Shaping a minibinder for stage V sporulation protein G

The target is stage V sporulation protein G from Halanaerobium, or possibly one domain of it. The site spans several strands, their neighbouring loops and part of a helix, mixing hydrophobic patches with polar and charged side chains.

Target sequence: MKITDVRVFPVDINGSLVRAYATVTFDDAFVIREMRVIEGKNGTFLSMPSRRKRNGNYQDICFPISAKLRDLMENEVLEKFNGLLESA

Starting 94-residue minibinder: GPDEAQVSIRVDEDLDGRVHLSVYRPPGVRLSDDAKVSATVRKPDGSSFPIREDVTRDELARRLSEELGVPLENAQEQLADPDGFGRLTFPLAR

Here is the predicted structure of the unmutated complex.
Amino acid sequence: MKITDVRVFPVDINGSLVRAYATVTFDDAFVIREMRVIEGKNGTFLSMPSRRKRNGNYQDICFPISAKLRDLMENEVLEKFNGLLESA
Amino acid sequence: GPDEAQVSIRVDEDLDGRVHLSVYRPPGVRLSDDAKVSATVRKPDGSSFPIREDVTRDELARRLSEELGVPLENAQEQLADPDGFGRLTFPLAR
């Protein structure tokens, strides 16, 4: 699988830890939407689309299985996010 | 072998105190209930520690609870889900 497009949409929502929404397109053929850049204790990180379970926990519904793909997706999104901050 | 695997575990904590516990495996690796795994665990502060001894899934859940303070049942939920080698997000017990 090859990342062929990354889009990042910064947001400024009071009381929210979400700093941006993102999409990633693979092979010009498959898109994941509703990824989020989350403010964490030690910097921002990428969150996958998720749903709320009956027990109140959230579970990813679309996600990379391997750490290598996870890192690639996160690095691509965060690089674009940080680039938008610098140009603003 | 097929009864031994290495997994990567990543823990992120957001500013609301929710834990984002992620488990990754090598592509094509399937883990039986009796399989033993070793792990590398990345903590929210970016530091890492290994679980180099081969442990069962139940032992891994207990170890994550002890080392990271995550509730045991949430670690068990993540590790028991046959499709759930992704991310589980839950509040950290204080």
């Amino acid at each position: 699988m090859k990342i062929t497009d990354v889009r990042v949409f910064p947001v400024d929502i009071n009381g929210s830890l979400v700093r941006a929404y993102a999409t990633v397109t693979f092979d010009d053929a498959f898109v994941i939407r509703e990824m989020r850049v989350i403010e964490g204790k030690n910097g921002t990180f990428l969150s996958m689309p998720s749903r709320r379970k009956r027990n109140g926990n959230y579970q990813d519904i679309c996600f990379p299985i391997s750490a290598k793909l996870r890192d690639l997706m996160e690095n691509e999104v965060l690089e674009k996010f940080n680039g938008l901050l610098e140009s603003a | 072998g097929p009864d031994e695997a290495q997994v990567s575990i990543r823990v992120d904590e957001d500013l609301d105190g929710r834990v984002h516990l992620s488990v990754y495996r090598p592509p094509g690796v399937r883990l039986s209930d009796d399989a033993k795994v070793s792990a590398t665990v990345r903590k929210p502060d970016g530091s890492s520690f290994p679980i180099r001894e081969d442990v069962t899934r139940d032992e891994l859940a207990r170890r994550l609870s002890e080392e990271l303070g995550v509730p045991l049942e949430n670690a068990q939920e993540q590790l028991a889900d046959p499709d759930g080698f992704g991310r589980l997000t839950f509040p950290l017990a204080r």

All structures and binding effects described here are computed, not measured. Each variant mutates the binder, starting from the best design so far, and is compared with that design.

Q: With Y24→R, is binding to the target tightened or loosened?

A: Loosened, by the prediction. On binder strand 2, Y24 lies against target I65, S66, A67 and R70 and hydrogen-bonds to R70. The variant cannot be placed reliably, so repulsion between the arginines is only a guess. Y24 stays.

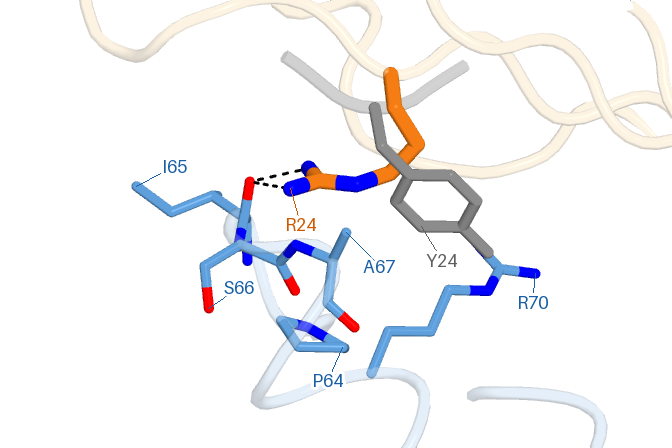
Y24→R near target I65, S66, A67 and R70, with the old side chain gray, the new one orange and target residues blue. Here and below, any dashes link polar atoms that lie close in one sampled model; the text counts only contacts that most of the models share.

Q: Is R87→S good or bad news for binding?

A: Good news: predicted binding rises sharply. On binder strand 5, arginine hydrogen-bonds to the target L46 backbone but sits near the like charge of target R70. Serine gives up that bond, keeps the backbone pairing with target D60 and adds hydrogen bonding to it, while binder R10 gains a salt bridge to target D71. Less repulsion and a better polar fit probably both help. S87 is carried forward.

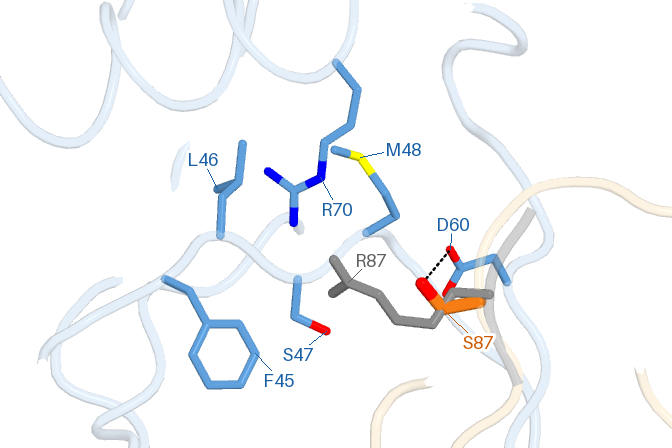
R87→S beside target L46, D60 and R70.

Q: Is the Y24→E variant a better binder than the best design so far?

A: No, it is predicted to be poorer. Glutamate could in principle pair with target R70, but it only grazes target A67. New contacts from binder F85 to target S66 and A67 apparently cannot replace the tyrosine's packing and hydrogen bond. Y24 stays.

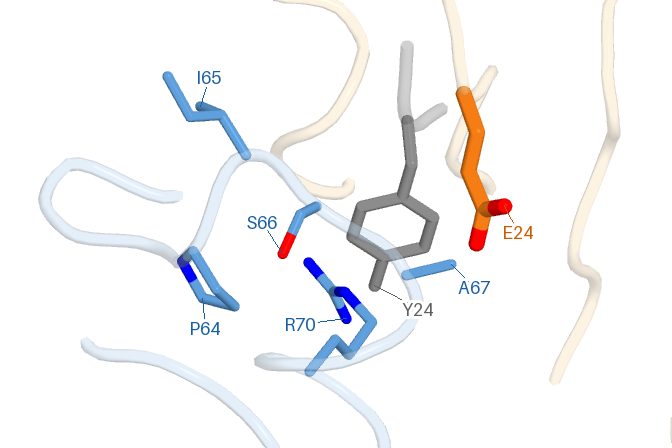
Y24→E beside target I65, S66, A67 and R70.

Q: Does the Y24→V variant bind more poorly than the best design so far?

A: Yes, far more poorly in the prediction. Valine still meets target S66 and A67 but loses I65 and R70. Binder R10 also trades its salt bridge with target D71 for contact with target R70. The position seems to need tyrosine's reach and polar tip, and valine is dropped.

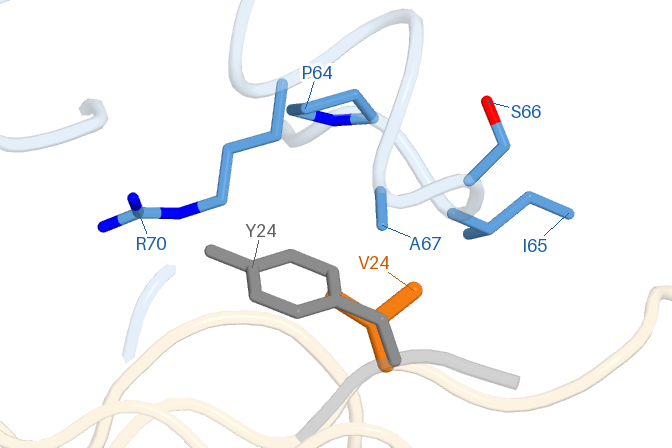
Y24→V beside target I65, S66, A67 and R70.

Q: Is binding increased, decreased or unchanged by L88→Y?

A: Decreased, as modelled. On binder strand 5, leucine rests against target N57 and Q59. Tyrosine contacts and hydrogen-bonds to Q59 but leaves N57, suggesting that the new bond does not repay the lost fit. L88 stays.

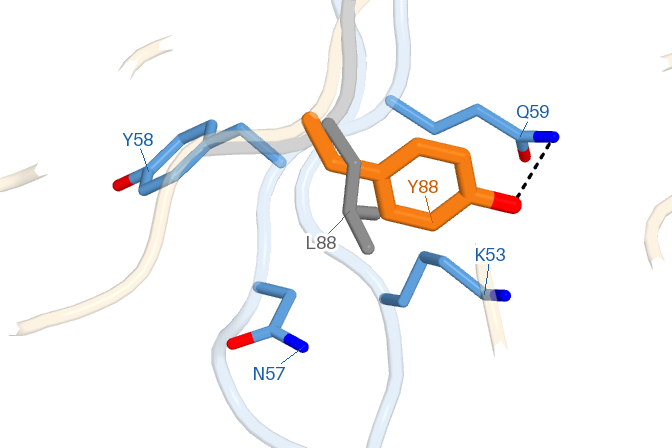
L88→Y beside target K53, N57, Y58 and Q59.

Q: With D12→N and P44→A together, is binding tightened or loosened?

A: Tightened, by the prediction. On binder strand 1, residue 12 touches target F45 either way, and a neutral amide may suit that ring better than a charge. In a binder loop, A44 only brushes target N42, losing proline's backbone hydrogen bond. Binder R25 gains contact with target I65, while binder R10 loses its salt bridge to target E74. Neither mutation can be credited alone, and both are carried forward.

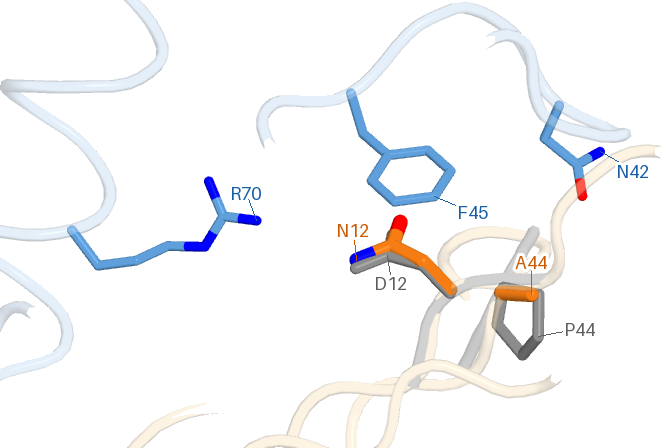
D12→N and P44→A with target N42, F45 and R70.

Q: Are E13→D and D45→E together good or bad news for binding?

A: Bad news: predicted binding suffers greatly. On binder strand 1, E13 holds target K41 through backbone pairing, packing and a salt bridge, whereas binder loop residue D45 hardly reaches target N42. Aspartate may be too short, but with paired mutations and no dependable bound structure, the cause is unsettled. Both are dropped.

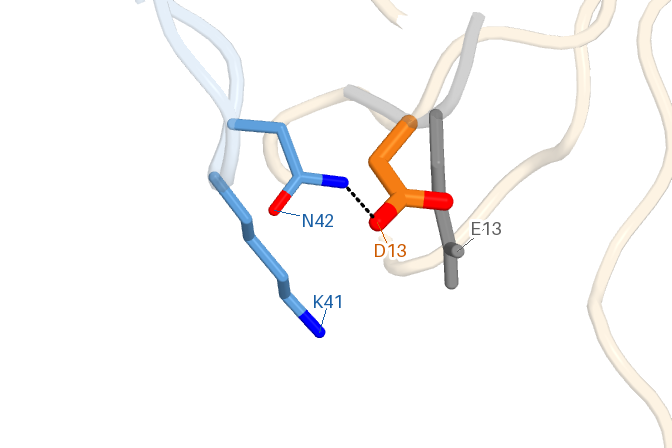
E13→D beside target K41 and N42.

Q: Is the variant with D83→E and L88→F a better binder than the best design so far?

A: No, it is predicted to be far poorer. Like tyrosine, F88 keeps target Q59 and loses N57. Binder loop residue 83 loses its faint touch on target F63. Farther off, binder R25 lets go of target I65, and binder Y24 of target S66, suggesting a wider shift. Neither mutation is kept.

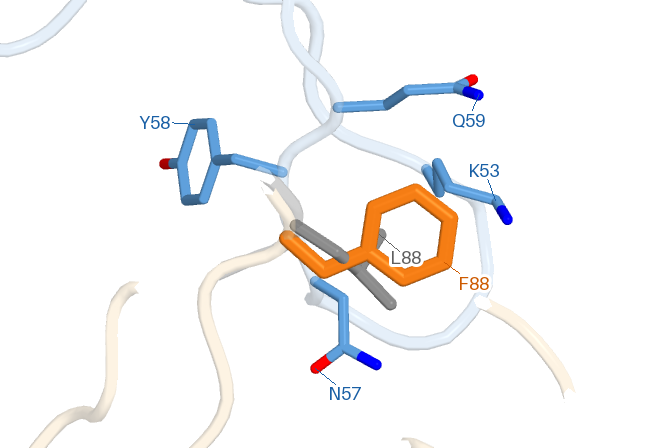
L88→F beside target K53, N57, Y58 and Q59.

Q: Does the variant with N12→S and A44→H bind more poorly than the best design so far?

A: Yes, as modelled. Binder S12 still meets target F45, and binder H44 skims target N42 as alanine does. Binder P27 loses contact with target S66, but the local contacts do not explain the decline. N12 and A44 stay.

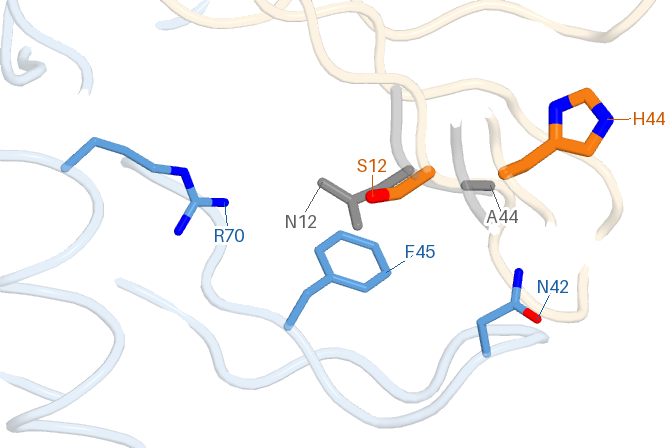
N12→S and A44→H with target N42, F45 and R70.

Q: Is binding increased, decreased or unchanged by L88→V?

A: Decreased, in the prediction. Leucine's packing against target N57 and Q59 gives way to glancing contact with those residues and target Y58. Valine is also hydrophobic but probably too short. L88 stays.

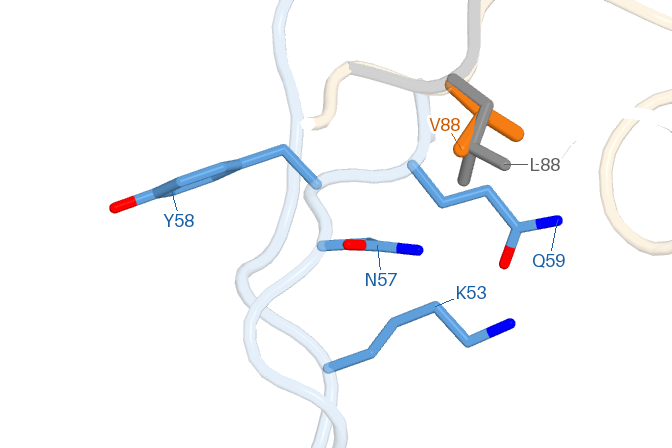
L88→V beside target K53, N57, Y58 and Q59.

Q: With R25→L and P27→E together, is binding tightened or loosened?

A: Tightened, as computed. On binder strand 2, L25 keeps the packing and backbone pairing with target I65 and extends the pairing to target A67, although binder Y24 slips off I65. In the following loop, E27 hydrogen-bonds to target S66, which proline simply rests against. Matching hydrophobic with hydrophobic and polar with polar plausibly helps, but the contributions cannot be separated. Both are carried forward.

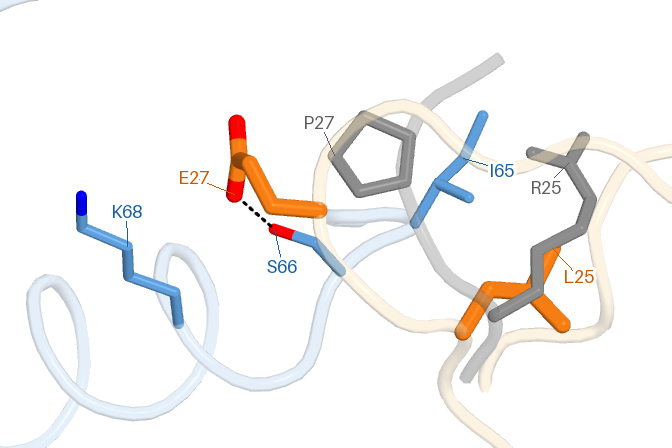
R25→L and P27→E beside target I65, S66 and K68.

Q: Are L15→F and D16→N together good or bad news for binding?

A: Bad news: predicted binding falls. In this binder loop, F15 still lies along target E39, G40 and K41, and N16 still meets target L17. However, the backbone pairing with E39 disappears, perhaps because the bulkier ring displaces the loop. Both mutations are dropped.

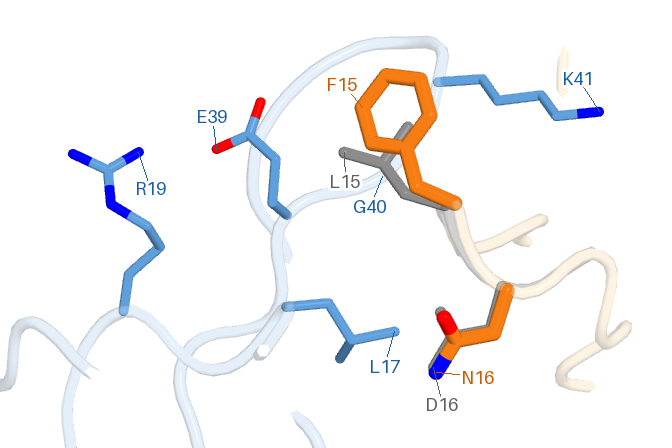
L15→F and D16→N beside target L17, E39, G40 and K41.

Q: Is the variant with E13→Q and L88→D a better binder than the best design so far?

A: No, it is predicted to be much poorer. Binder Q13 keeps its backbone pairing and packing with target K41 but cannot form the salt bridge. Binder D88 abandons target N57 and Q59 for a salt bridge with target K53. Binder N74 and E77 also lose their hydrogen bonds to the target's N55 and N57 patch. Either mutation could be responsible, and neither is kept.

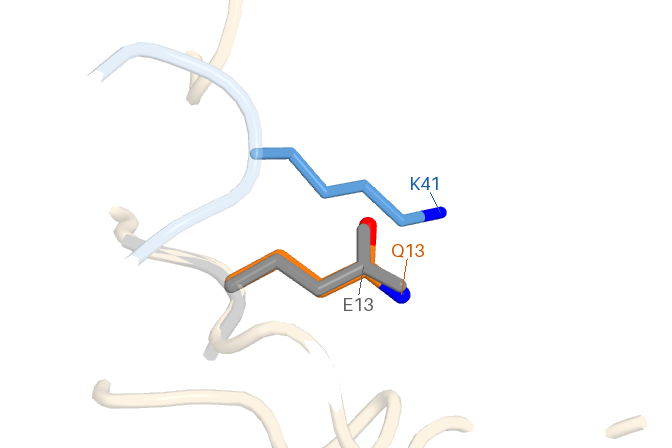
E13→Q beside target K41.

Q: Does the D81→E variant bind more poorly than the best design so far?

A: No, predicted binding is comparable. This binder loop residue exchanges a hydrogen bond to target Q59 for a light touch, while binder Y24 regains target I65. The bond may matter little, or the changes may cancel. D81 stays.

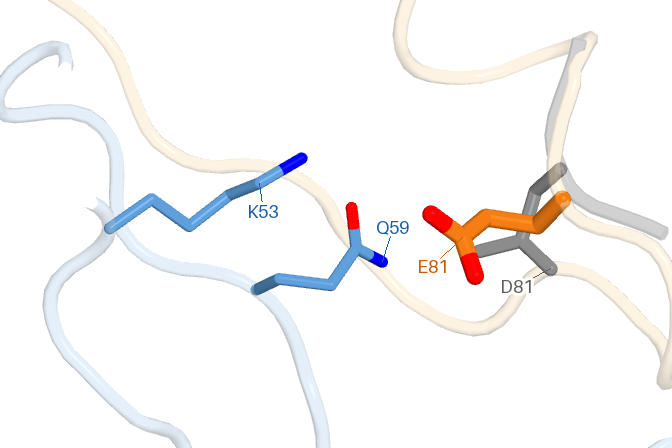
D81→E beside target K53 and Q59.

Q: Is binding increased, decreased or unchanged by G86→N?

A: Greatly decreased, as modelled. Glycine in this binder loop scarcely meets target D60 and F63. Asparagine presses against F63, while binder L25 loses its backbone pairing with target A67. The loop may need glycine's small size or unusual backbone freedom. G86 stays.

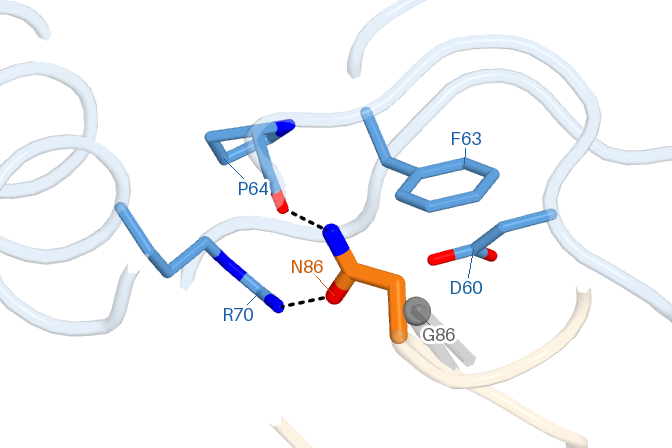
G86→N beside target D60, F63, P64 and R70.

Q: With E13→M and R30→H together, is binding tightened or loosened?

A: Loosened, by the prediction. Binder M13 retains backbone pairing and packing with target K41, without the salt bridge. Binder loop residue 30 loses its contact with target I65, and binder L25 its pairing with target A67. Any of these losses could contribute, and both mutations are dropped.

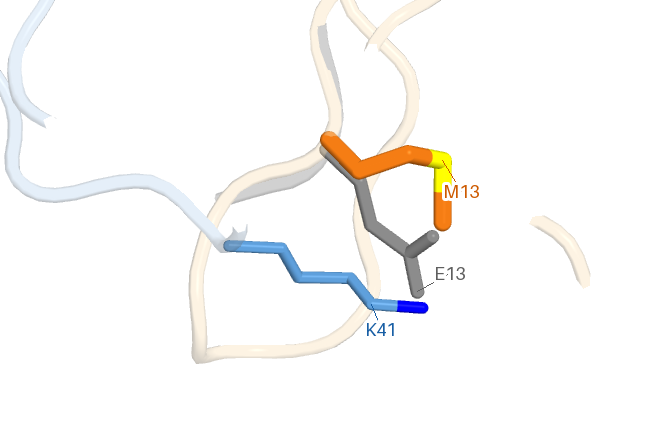
E13→M beside target K41.

The best design overall carries D12→N, R25→L, P27→E, P44→A and R87→S. It is predicted to bind far better than the start, and its interface is modelled with confidence.

Final sequence: GPDEAQVSIRVNEDLDGRVHLSVYLPEGVRLSDDAKVSATVRKADGSSFPIREDVTRDELARRLSEELGVPLENAQEQLADPDGFGSLTFPLAR

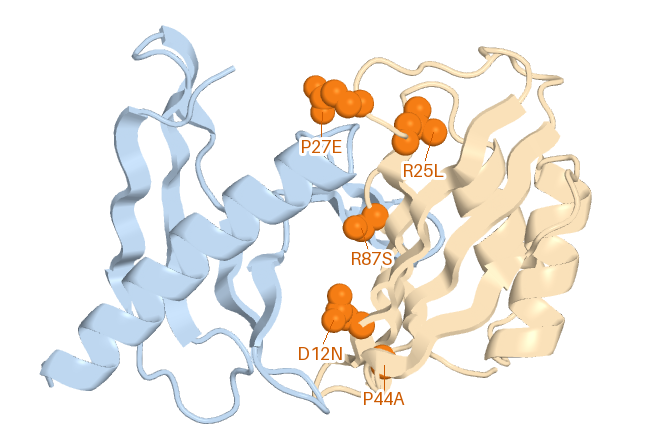
The whole final complex, with the target pale blue, the binder pale orange and side chains that differ from the start as orange spheres.

For this target, the predictions favor backbone pairing from binder positions 13, 15, 25, 87 and 89, supported by well-fitted side chains. Single mutations make the clearest case for tyrosine at 24 reaching target R70, serine at 87 bonding to target D60, leucine at 88 spanning target N57 and Q59, and glycine at 86. Paired mutations suggest, less firmly, glutamate at 13 for target K41, asparagine at 12 against target F45, leucine at 15 beside target E39, leucine at 25 against target I65, and glutamate at 27 for target S66.

The predictions argue against arginine at binder position 24 or 87, near target R70, and against shorter side chains at 24, added bulk at 86, and aromatic or shorter replacements at 88. A new contact is best judged alongside the contacts lost with it.